Side-chain replacements in an antibody Fv modelled against the von Hippel-Lindau tumor suppressor

The starting design was a 223-residue antibody Fv, placed against the strands and neighbouring loops of the von Hippel-Lindau disease tumor suppressor from cartilaginous fish (Chondrichthyes). All structures and effects on binding described here came from computational prediction, and none was measured in the laboratory.

Target sequence: MPEDVSGRPGEAAPLGPLRSHDSCEPSYVTFCNCTGRSVKPVWINYRGEPVPYSTMAAQSGRRMTTYFGHPWMFRDAVSDDRLLVNGHEVFVPPTGQVNEIGQPCYIMVKITIPVYTLKERCLQVVRSLVKREDYRNLEIVGSLYDELEDQPQILKDLERIQKQLAEREETLADRESP

Starting design: VH: QVQLQESGAEVMKPGASVKISCKATGYDVTDFLHEWVKQRPGHGLEWIGEIFIKRGWTYYNEKFKGKATFTADTSSNTAYMQLSSLTSEDSAVYYCARHTLGDYYWGQGTTLTVSS VL: DIELTQSPATLSVTPGDSVSLSCRASQSIFDDLHWYQQKSHESPRLLIKYTDDLESGIPSRFSGSGSGTDFTLSINSVETEDFGMYFCQQGSDLTFTFGGGTKLEIK

Computed backbone of the complex, before any changes:
């Protein structure tokens, strides 16, 4: 939400189990953009909503204080293509650590490109060269128009993840009655 | 509503100690990382260090080790910075600030004057 | 510690002029350079984070550029409310440091 980027719990229920919690134990990370893309870090707030942070340039690093259990996702800043963080779609920072003299210990968190199929890579290239309103003017197989128009969107991916996690929680709750 | 209210201006003699307060309103002071910053005319801003009260984690800029000590009183929801062995170089405005992913709140500043 | 050197120390301009403020780091800080504005008797105000990302609510006449060790804050067509102190700050090291500041004043 633009007006409330924190998304603090209140009268509205969280969108799903993937969310930040009120406790803000620091977790010290260095996000490393190991891609040739501009990367948008996205914090998942207390209501489970995506909150974008400043874009990271290709091959750059960003030292951050984040918080234990506060989930992050990473997207191509231009196309919203899904990227990986330490090989996964979501990064959940661990408990922070300090050394013997109290200095924060920063852990490396790598952002990388997933292995795209040839078709998906081709769709990405077409989307980068052709405006959305012009997709159906291309002389291509008709089924590809729908695929081009089905652009990457973080909200679609987040909804899928929220549903998967909600289903796992239901399964675990059923097991509590052995 | 998040607010940080610092203690009022202080006039101190050399060699004394002073304790500057930073009262948090609208949140639990133990749940967030707090930072302290010094500003002297003509010297810009200097980061003093940070505290995470819940875990007792403190980290000081090397320049301020032995000068500054961070403490807190959780019952009054207040962070403190004590400055020891005051000299005229400690005359400055001191800010406390709260760091989060969504925001960065600053206190209004505490003016410290150290004079004979 | 990473030293940040700001220049010039004072910049006297007429409203409507365009200006550039320089910040140089003693070692590479990648893009981890932030700009603050401070008016008399006020707390600092974040203008730009990570070199070129304008903070919400900051006028578009402000912009940032640079990388590595050399960074610039630009103000296109200075307005009277823009006069004051400007500080750069790096977050690349465990100990955050600020530049000495540039005073923007009316000519």
């Amino acid at each position: 939400m633009p007006e409330d980027v924190s998304g603090r719990p209140g009268e509205a229920a969280p969108l799903g189990p993937l969310r930040s919690h009120d406790s803000c134990e620091p977790s010290y990370v260095t996000f490393c953009n190991c891609t040739g893309r501009s990367v948008k870090p996205v914090w998942i707030n207390y209501r489970g909503e995506p909150v974008p942070y400043s874009t990271m340039a290709a091959q750059s690093g960003r030292r951050m204080t984040t918080y234990f259990g506060h989930p992050w996702m990473f997207r191509d800043a231009v196309s919203d293509d899904r990227l990986l963080v330490n090989g996964h779609e979501v990064f959940v920072p661990p408990t922070g650590q300090v050394n013997e003299i109290g200095q924060p210990c920063y852990i490396m968190v790598k952002i990388t490109i997933p292995v795209y199929t040839l078709k998906e890579r081709c769709l990405q290239v077409v989307r980068s060269l052709v405006k959305r309103e012009d997709y159906r003017n291309l002389e291509i197989v008709g089924s590809l128009y729908d695929e081009l128009e089905d652009q990457p969107q973080i909200l679609k991916d987040l909804e899928r993840i929220q549903k998967q996690l909600a289903e796992r929680e239901e399964t675990l709750a059923d097991r509590e009655s052995p | 509503q998040v607010q940080l209210q610092e203690s009022g201006a202080e006039v101190m003699k050399p060699g004394a100690s002073v304790k500057i307060s930073c009262k948090a309103t609208g949140y639990d002071v133990t749940d967030f990382l707090h930072e302290w910053v010094k500003q002297r005319p003509g010297h810009g801003l200097e980061w003093i260090g940070e505290i995470f009260i819940k875990r007792g984690w403190t980290y000081y800029n090397e320049k301020f080790k032995g000068k500054a000590t961070f403490t807190a009183d959780t019952s009054s929801n207040t962070a403190y910075m004590q400055l020891s062995s005051l000299t005229s170089e400690d005359s400055a405005v001191y800010y406390c600030a709260r760091h989060t992913l969504g925001d960065y709140y600053w206190g209004q500043g505490t003016t410290l004057t150290v004079s004979s | 510690d990473i030293e940040l050197t700001q220049s010039p120390a004072t910049l006297s301009v007429t409203p409507g002029d365009s200006v550039s403020l320089s910040c140089r780091a003693s070692q590479s800080i990648f893009d981890d350079l932030h700009w603050y504005q401070q008016k008399s008797h006020e707390s600092p105000r974040l203008l730009i984070k990570y070199t070129d990302d304008l903070e919400s609510g900051i006028p578009s006449r402000f912009s940032g550029s640079g990388s590595g060790t050399d960074f610039t804050l630009s103000i296109n067509s200075v307005e009277t409310e823009d006069f004051g102190m400007y500080f750069c700050q790096q977050g690349s090291d465990l100990t955050f440091t600020f530049g000495g500041g540039t005073k923007l004043e009316i000519k």

Residues were numbered sequentially along each chain, without an antibody numbering scheme. Heavy-chain F32, F52, R55 and W57 gathered around target C24 to P26, where R55 formed a salt bridge with target E25. Heavy-chain W57 and Y59, together with light-chain L94, met the target loop running from G96 to Y106. In CDR-H3, heavy-chain L101 lay among target W43, Y53, T66, Y67 and W72, and heavy-chain H99 made a backbone hydrogen bond to target Y67. Light-chain Y50, D53 and S92 reached target R62, S54 and R63, respectively. Each mutant was made from, and compared with, the best design so far, termed the incumbent.

1. Light-chain D32Y counted as a predicted loss for binding. The aspartate, in CDR-L1, had only grazed target R63, and with tyrosine the Fv could not be placed with confidence. A large ring may have been hard to accommodate there, although no reliable contacts were available to show it.

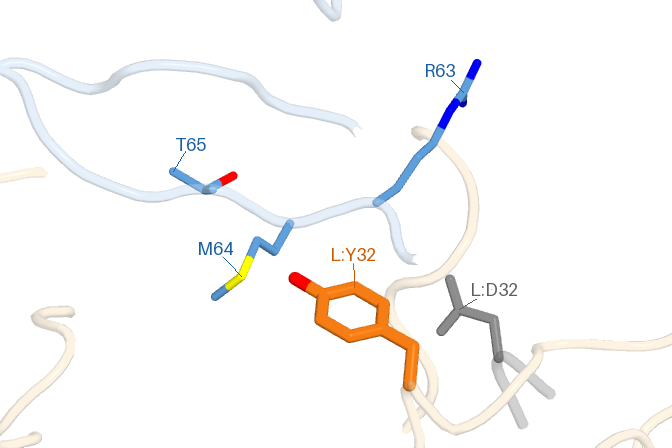
Light-chain D32Y beside target R63, M64 and T65, with the old side chain in gray, the new one in orange and target residues in blue, as in all close-ups. These views use one predicted model apiece and draw its polar contacts as dashes; the description keeps to bonds found in a majority of the models.

2. The heavy-chain K54E mutant was predicted to bind less tightly than the incumbent. This CDR-H2 lysine had made marginal contact with target S23, and the mutant gave no dependable pose. So small a contact did not explain the loss. One possibility was that the charge reversal was unfavorable in a loop facing the acidic target E25.

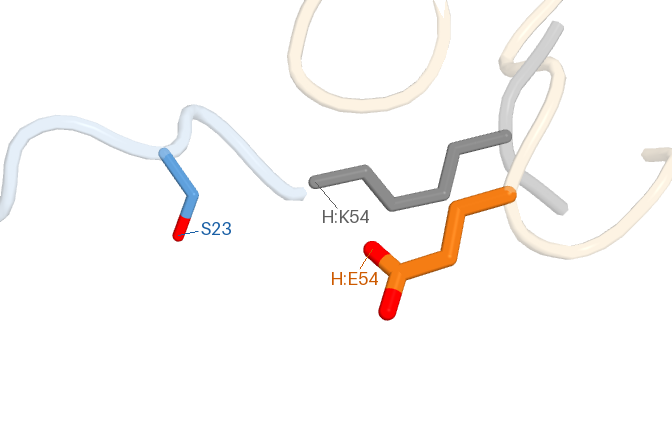
Heavy-chain K54E shown with target S23.

3. With heavy-chain F52K, the modelled interaction was severely undermined. The phenylalanine, in CDR-H2, had rested against target C24, E25 and P26, whereas the lysine mutant had no well-defined position on the target. Aromatic rings pack well against proline and flat stretches of backbone. A flexible, charged chain probably could not replace that surface, even with a target glutamate nearby.

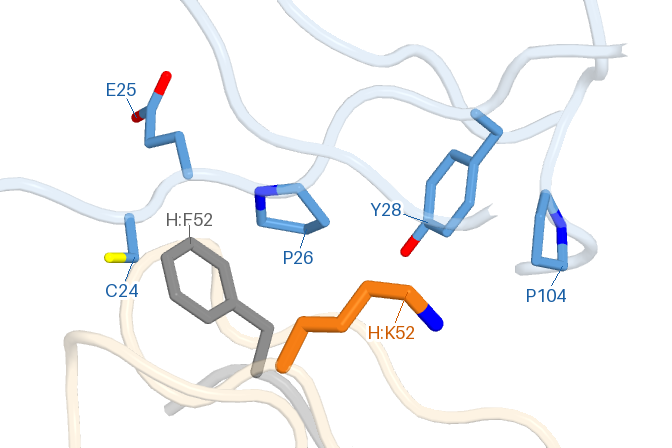
Heavy-chain F52K superimposed on the earlier design's pose, with target C24, E25, P26, Y28 and P104.

4. Light-chain Y50W was judged neutral for predicted binding. The CDR-L2 tyrosine had lain against target R62, and tryptophan preserved this contact while also reaching target S54. Either ring can offer a flat face to arginine, which may explain their equivalence. The added contact brought no evident benefit, and tyrosine was retained.

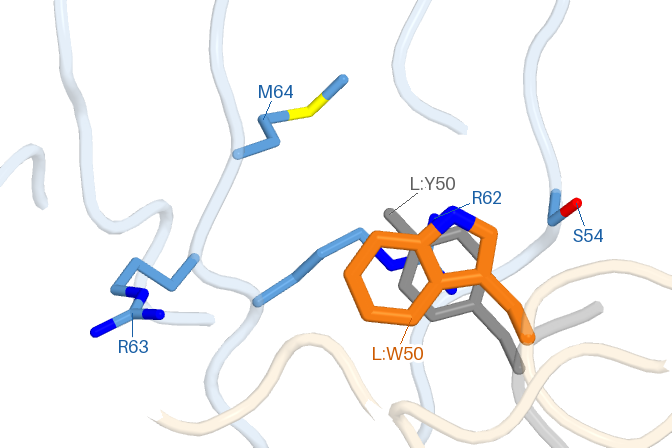
Light-chain Y50W with target S54, R62, R63 and M64.

5. The light-chain Y50R mutant was expected to bind more weakly than the incumbent. It lacked the ring that had met target R62, and its placement was uncertain. Taken with the tryptophan result, this suggested a preference for an aromatic side chain over a second positive charge beside the target arginine.

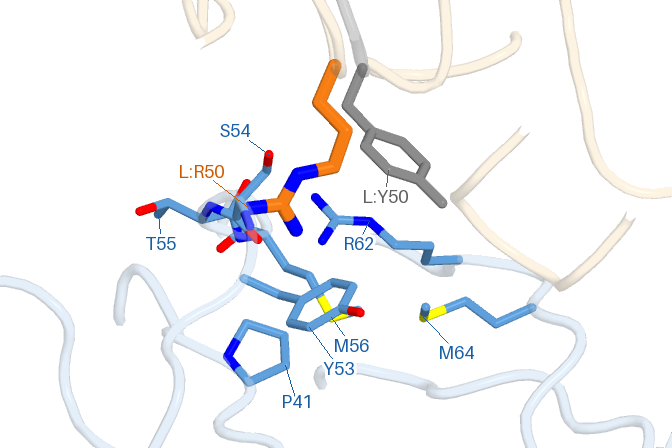
Light-chain Y50R overlaid on the earlier design's pose, with target residues including Y53, S54, R62 and M64.

6. Heavy-chain D31W left the computed interaction essentially undisturbed. The CDR-H1 aspartate had brushed target C24, while tryptophan settled against target S23 and E25. Elsewhere, heavy-chain D103 gained a salt bridge with target R8. These new contacts did not amount to a better design, and the replacement was not carried forward.

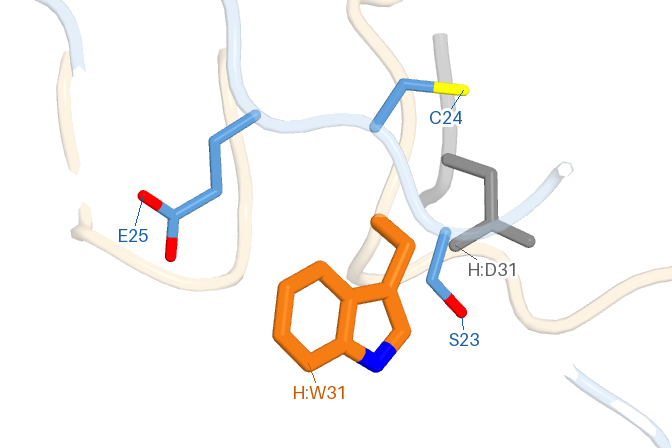
Heavy-chain D31W next to target S23, C24 and E25.

7. Light-chain D31A was a setback for predicted binding. This CDR-L1 aspartate had been at the edge of contact with target A57, G61 and R62, and the alanine mutant yielded no trustworthy arrangement of the complex. Opposite charges attract without close packing, so the carboxylate near target R62 may have contributed more than its light contacts implied.

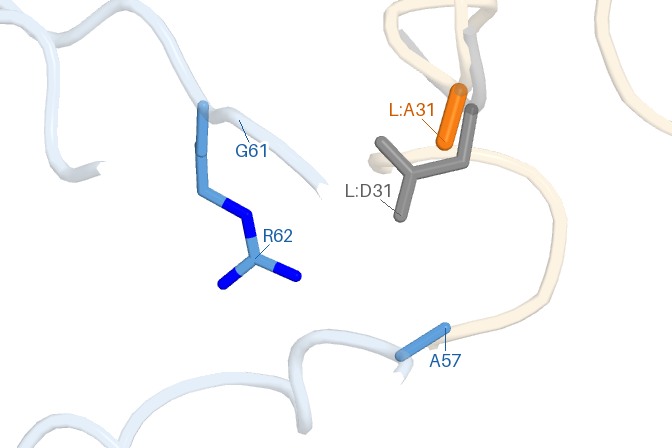
Light-chain D31A mapped onto the earlier design's pose, with target A57, G61 and R62.

8. The heavy-chain W57M mutant was modelled as binding less tightly than the incumbent. The CDR-H2 tryptophan had spanned target P26, G96 and V98, whereas methionine lay against target Y28 instead. Heavy-chain R55 gained contact with target T95 and a hydrogen bond to the backbone of target G96. In this background, those gains apparently did not offset the loss of a broad ring bridging two target segments.

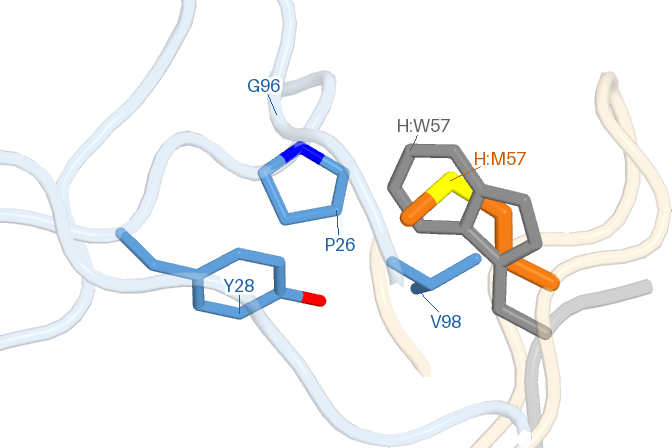
Heavy-chain W57M with target P26, Y28, G96 and V98.

9. After heavy-chain L101V, the predicted strength of the interaction was about the same. Valine kept the leucine's contacts with target W43, Y53, Y67 and W72, but lost the contact with target T66 and the backbone hydrogen bond to target Y53. Heavy-chain F32 shifted from target C24 to Y67, while heavy-chain L33 and H99 picked up target P26 and T65, respectively. The aromatic cluster seemed to accept either aliphatic side chain, perhaps helped by these adjustments. Leucine was kept.

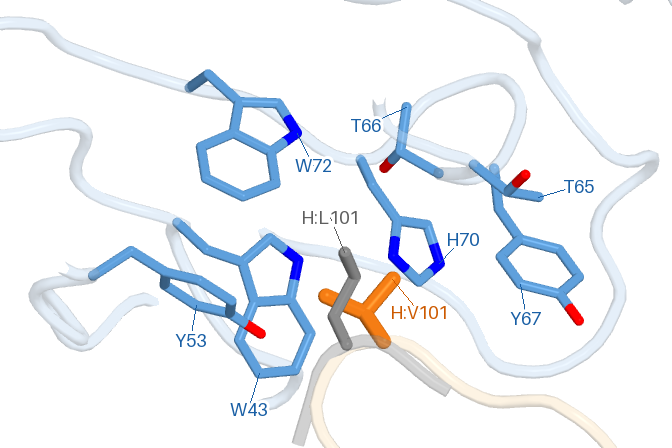
Heavy-chain L101V among target residues including W43, Y53, T66, Y67 and W72.

10. Heavy-chain G102D counted as a predicted gain for binding. The CDR-H3 glycine had scarcely reached target Y53, whereas aspartate formed a salt bridge with target R8 and leaned against target W43. A hydrogen bond also appeared between heavy-chain E50 and target Y28. Supplying charge and packing where there had been no side chain plausibly helped, although the direct and indirect effects could not be separated. This mutant became the incumbent.

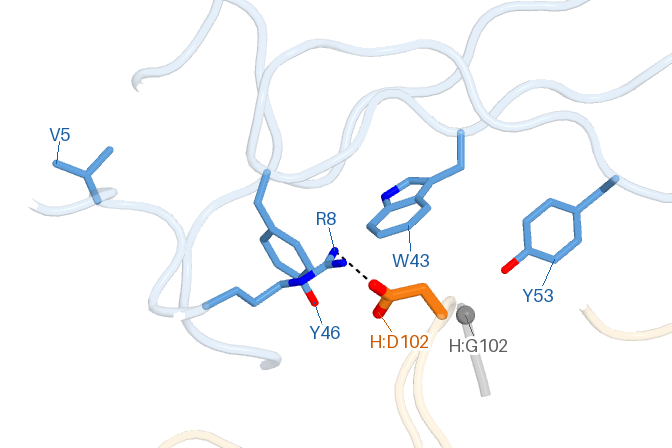
Heavy-chain G102D with target V5, R8, W43, Y46 and Y53.

11. The heavy-chain W57I mutant was predicted to bind far less tightly than the new incumbent. Of the tryptophan's contacts with target P26, G96 and V98, isoleucine kept only the last. Heavy-chain R55 gained a hydrogen bond to the backbone of target G96, but the bond between heavy-chain E50 and target Y28 disappeared. The short, β-branched side chain was probably unable to reach across to the proline.

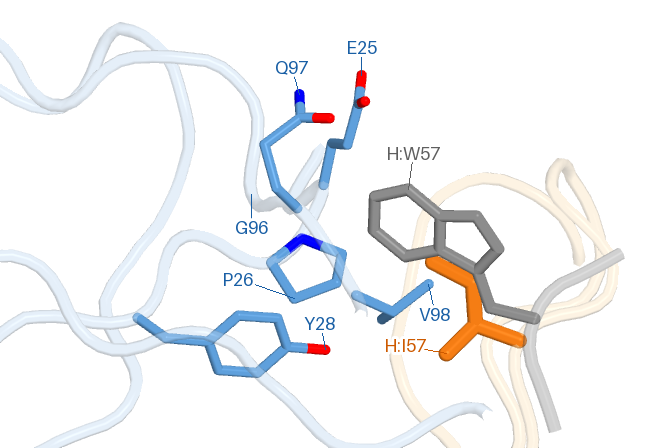
Heavy-chain W57I near target E25, P26, Y28, G96, Q97 and V98.

12. With light-chain D32N, the modelled interaction was greatly reinforced. Where aspartate had merely skimmed target R63, asparagine formed a hydrogen bond to that residue's backbone. The two side chains are similar in size, but the amide can donate a hydrogen bond to a backbone carbonyl and the carboxylate cannot. Given the earlier loss with tyrosine, the position appeared to suit a compact donor. The replacement joined heavy-chain G102D in the incumbent.

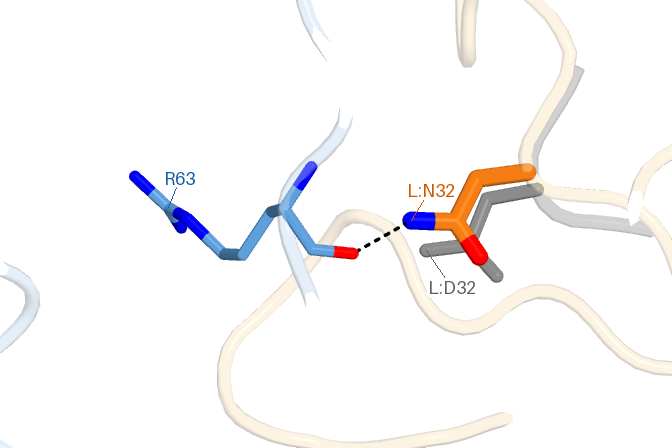
Light-chain D32N beside target R63.

13. Light-chain G91R was judged a loss for predicted binding. The CDR-L3 glycine had been only just within reach of target R63, and arginine found no consistent partner on the target. Contacts were also lost between heavy-chain E50 and target Y28, heavy-chain Y59 and target G102, and light-chain L94 and target Y106. Changes across both chains suggested that the bulky side chain had altered how the Fv was seated.

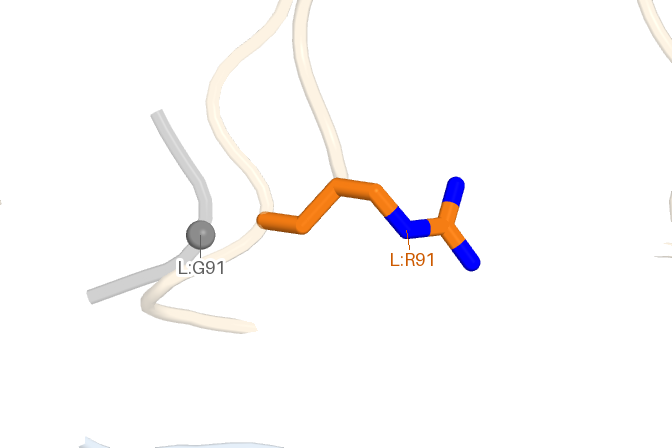
Light-chain G91R, with no target residue near enough to be drawn.

14. The heavy-chain R98I mutant was computed to bind about as tightly as the incumbent. Neither side chain, at the base of CDR-H3, maintained contact with the target, which may be why exchanging a charged residue for a hydrophobic one mattered so little. Arginine was retained.

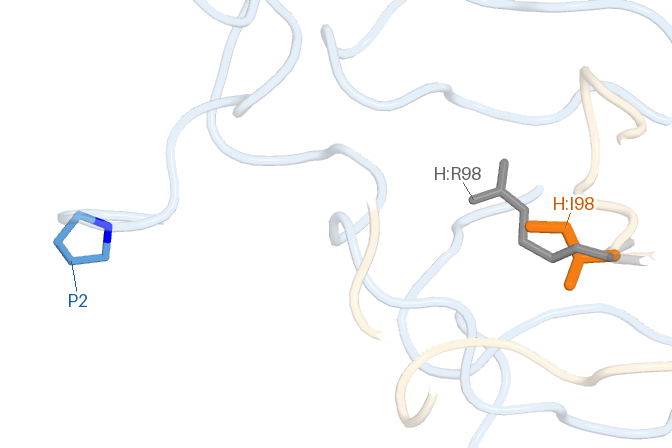
Heavy-chain R98I shown with target P2.

15. Heavy-chain F52K, now made in the doubly substituted incumbent, again sharply undermined the predicted interaction. Phenylalanine had covered target E25 and P26, and with lysine the position of the Fv was once more unresolved. The same result in both backgrounds supported the inference that this ring was an important anchor.

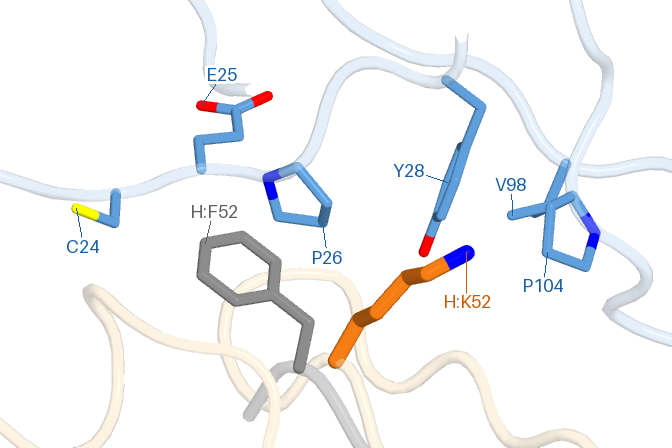
Heavy-chain F52K placed on the earlier design's pose, with target C24, E25, P26, Y28, V98 and P104.

16. Heavy-chain W57M, also repeated in this background, was neutral for predicted binding. Tryptophan had touched target P26, G96, Q97 and V98, and methionine held only P26. Heavy-chain R55 gained packing against target E25 and a hydrogen bond to the backbone of target G96. Heavy-chain L33 reached target Y67, while heavy-chain Y59 lost target G102. Both unfavorable mutants at position 57 had lost target P26, so keeping it may have accounted for the tolerance here. The incumbent was unchanged.

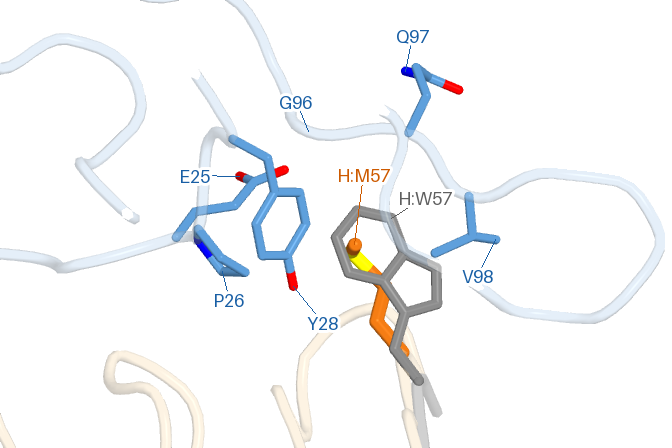
Heavy-chain W57M beside target E25, P26, Y28, G96, Q97 and V98.

The best design overall carried heavy-chain G102D and light-chain D32N. It was predicted to bind far better than the starting design, and its interface was modelled with confidence.

Final design: VH: QVQLQESGAEVMKPGASVKISCKATGYDVTDFLHEWVKQRPGHGLEWIGEIFIKRGWTYYNEKFKGKATFTADTSSNTAYMQLSSLTSEDSAVYYCARHTLDDYYWGQGTTLTVSS VL: DIELTQSPATLSVTPGDSVSLSCRASQSIFDNLHWYQQKSHESPRLLIKYTDDLESGIPSRFSGSGSGTDFTLSINSVETEDFGMYFCQQGSDLTFTFGGGTKLEIK

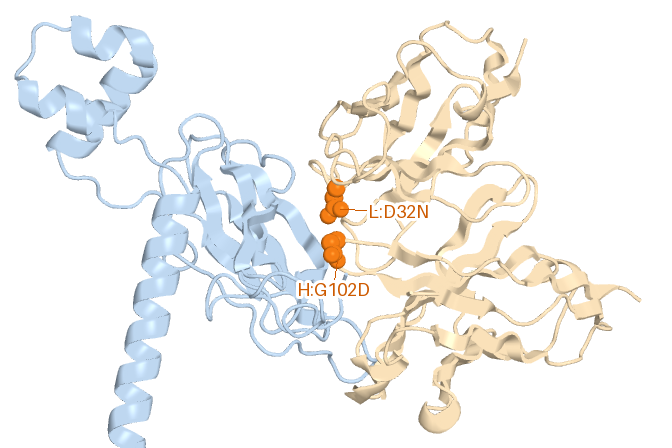
The whole final complex, with the target in pale blue, the binder in pale orange and the side chains that differ from the start as orange spheres.

The predictions favored small polar side chains at two positions that had initially made little contact. At light-chain 32 they favored asparagine, bonded to the backbone of target R63. At heavy-chain 102 they favored aspartate, resting on target W43. Its polar partner was less certain, because the final model showed a hydrogen bond to the backbone of target M1 in place of the salt bridge with target R8.

Aromatic and aliphatic packing appeared to carry much of the remaining interface. The predictions favored keeping heavy-chain F52 over target E25 and P26, and heavy-chain W57 between target P26 and the G96 to V98 segment, with methionine tolerated in only one background. Leucine or valine served at heavy-chain 101 in the target's aromatic cluster, as did tyrosine or tryptophan at light-chain 50 beside target R62. The original charged residues were preferred to the replacements tried at heavy-chain K54 and light-chain D31, the latter forming a salt bridge with target R62 in the final model.

The predictions disfavored exchanging the rings at heavy-chain 52 or light-chain 50 for positive charges, placing isoleucine at heavy-chain 57, and introducing a bulky tyrosine at light-chain 32 or arginine at light-chain 91. Larger side chains that added contacts, as tryptophan did at heavy-chain 31 and light-chain 50, brought no predicted advantage.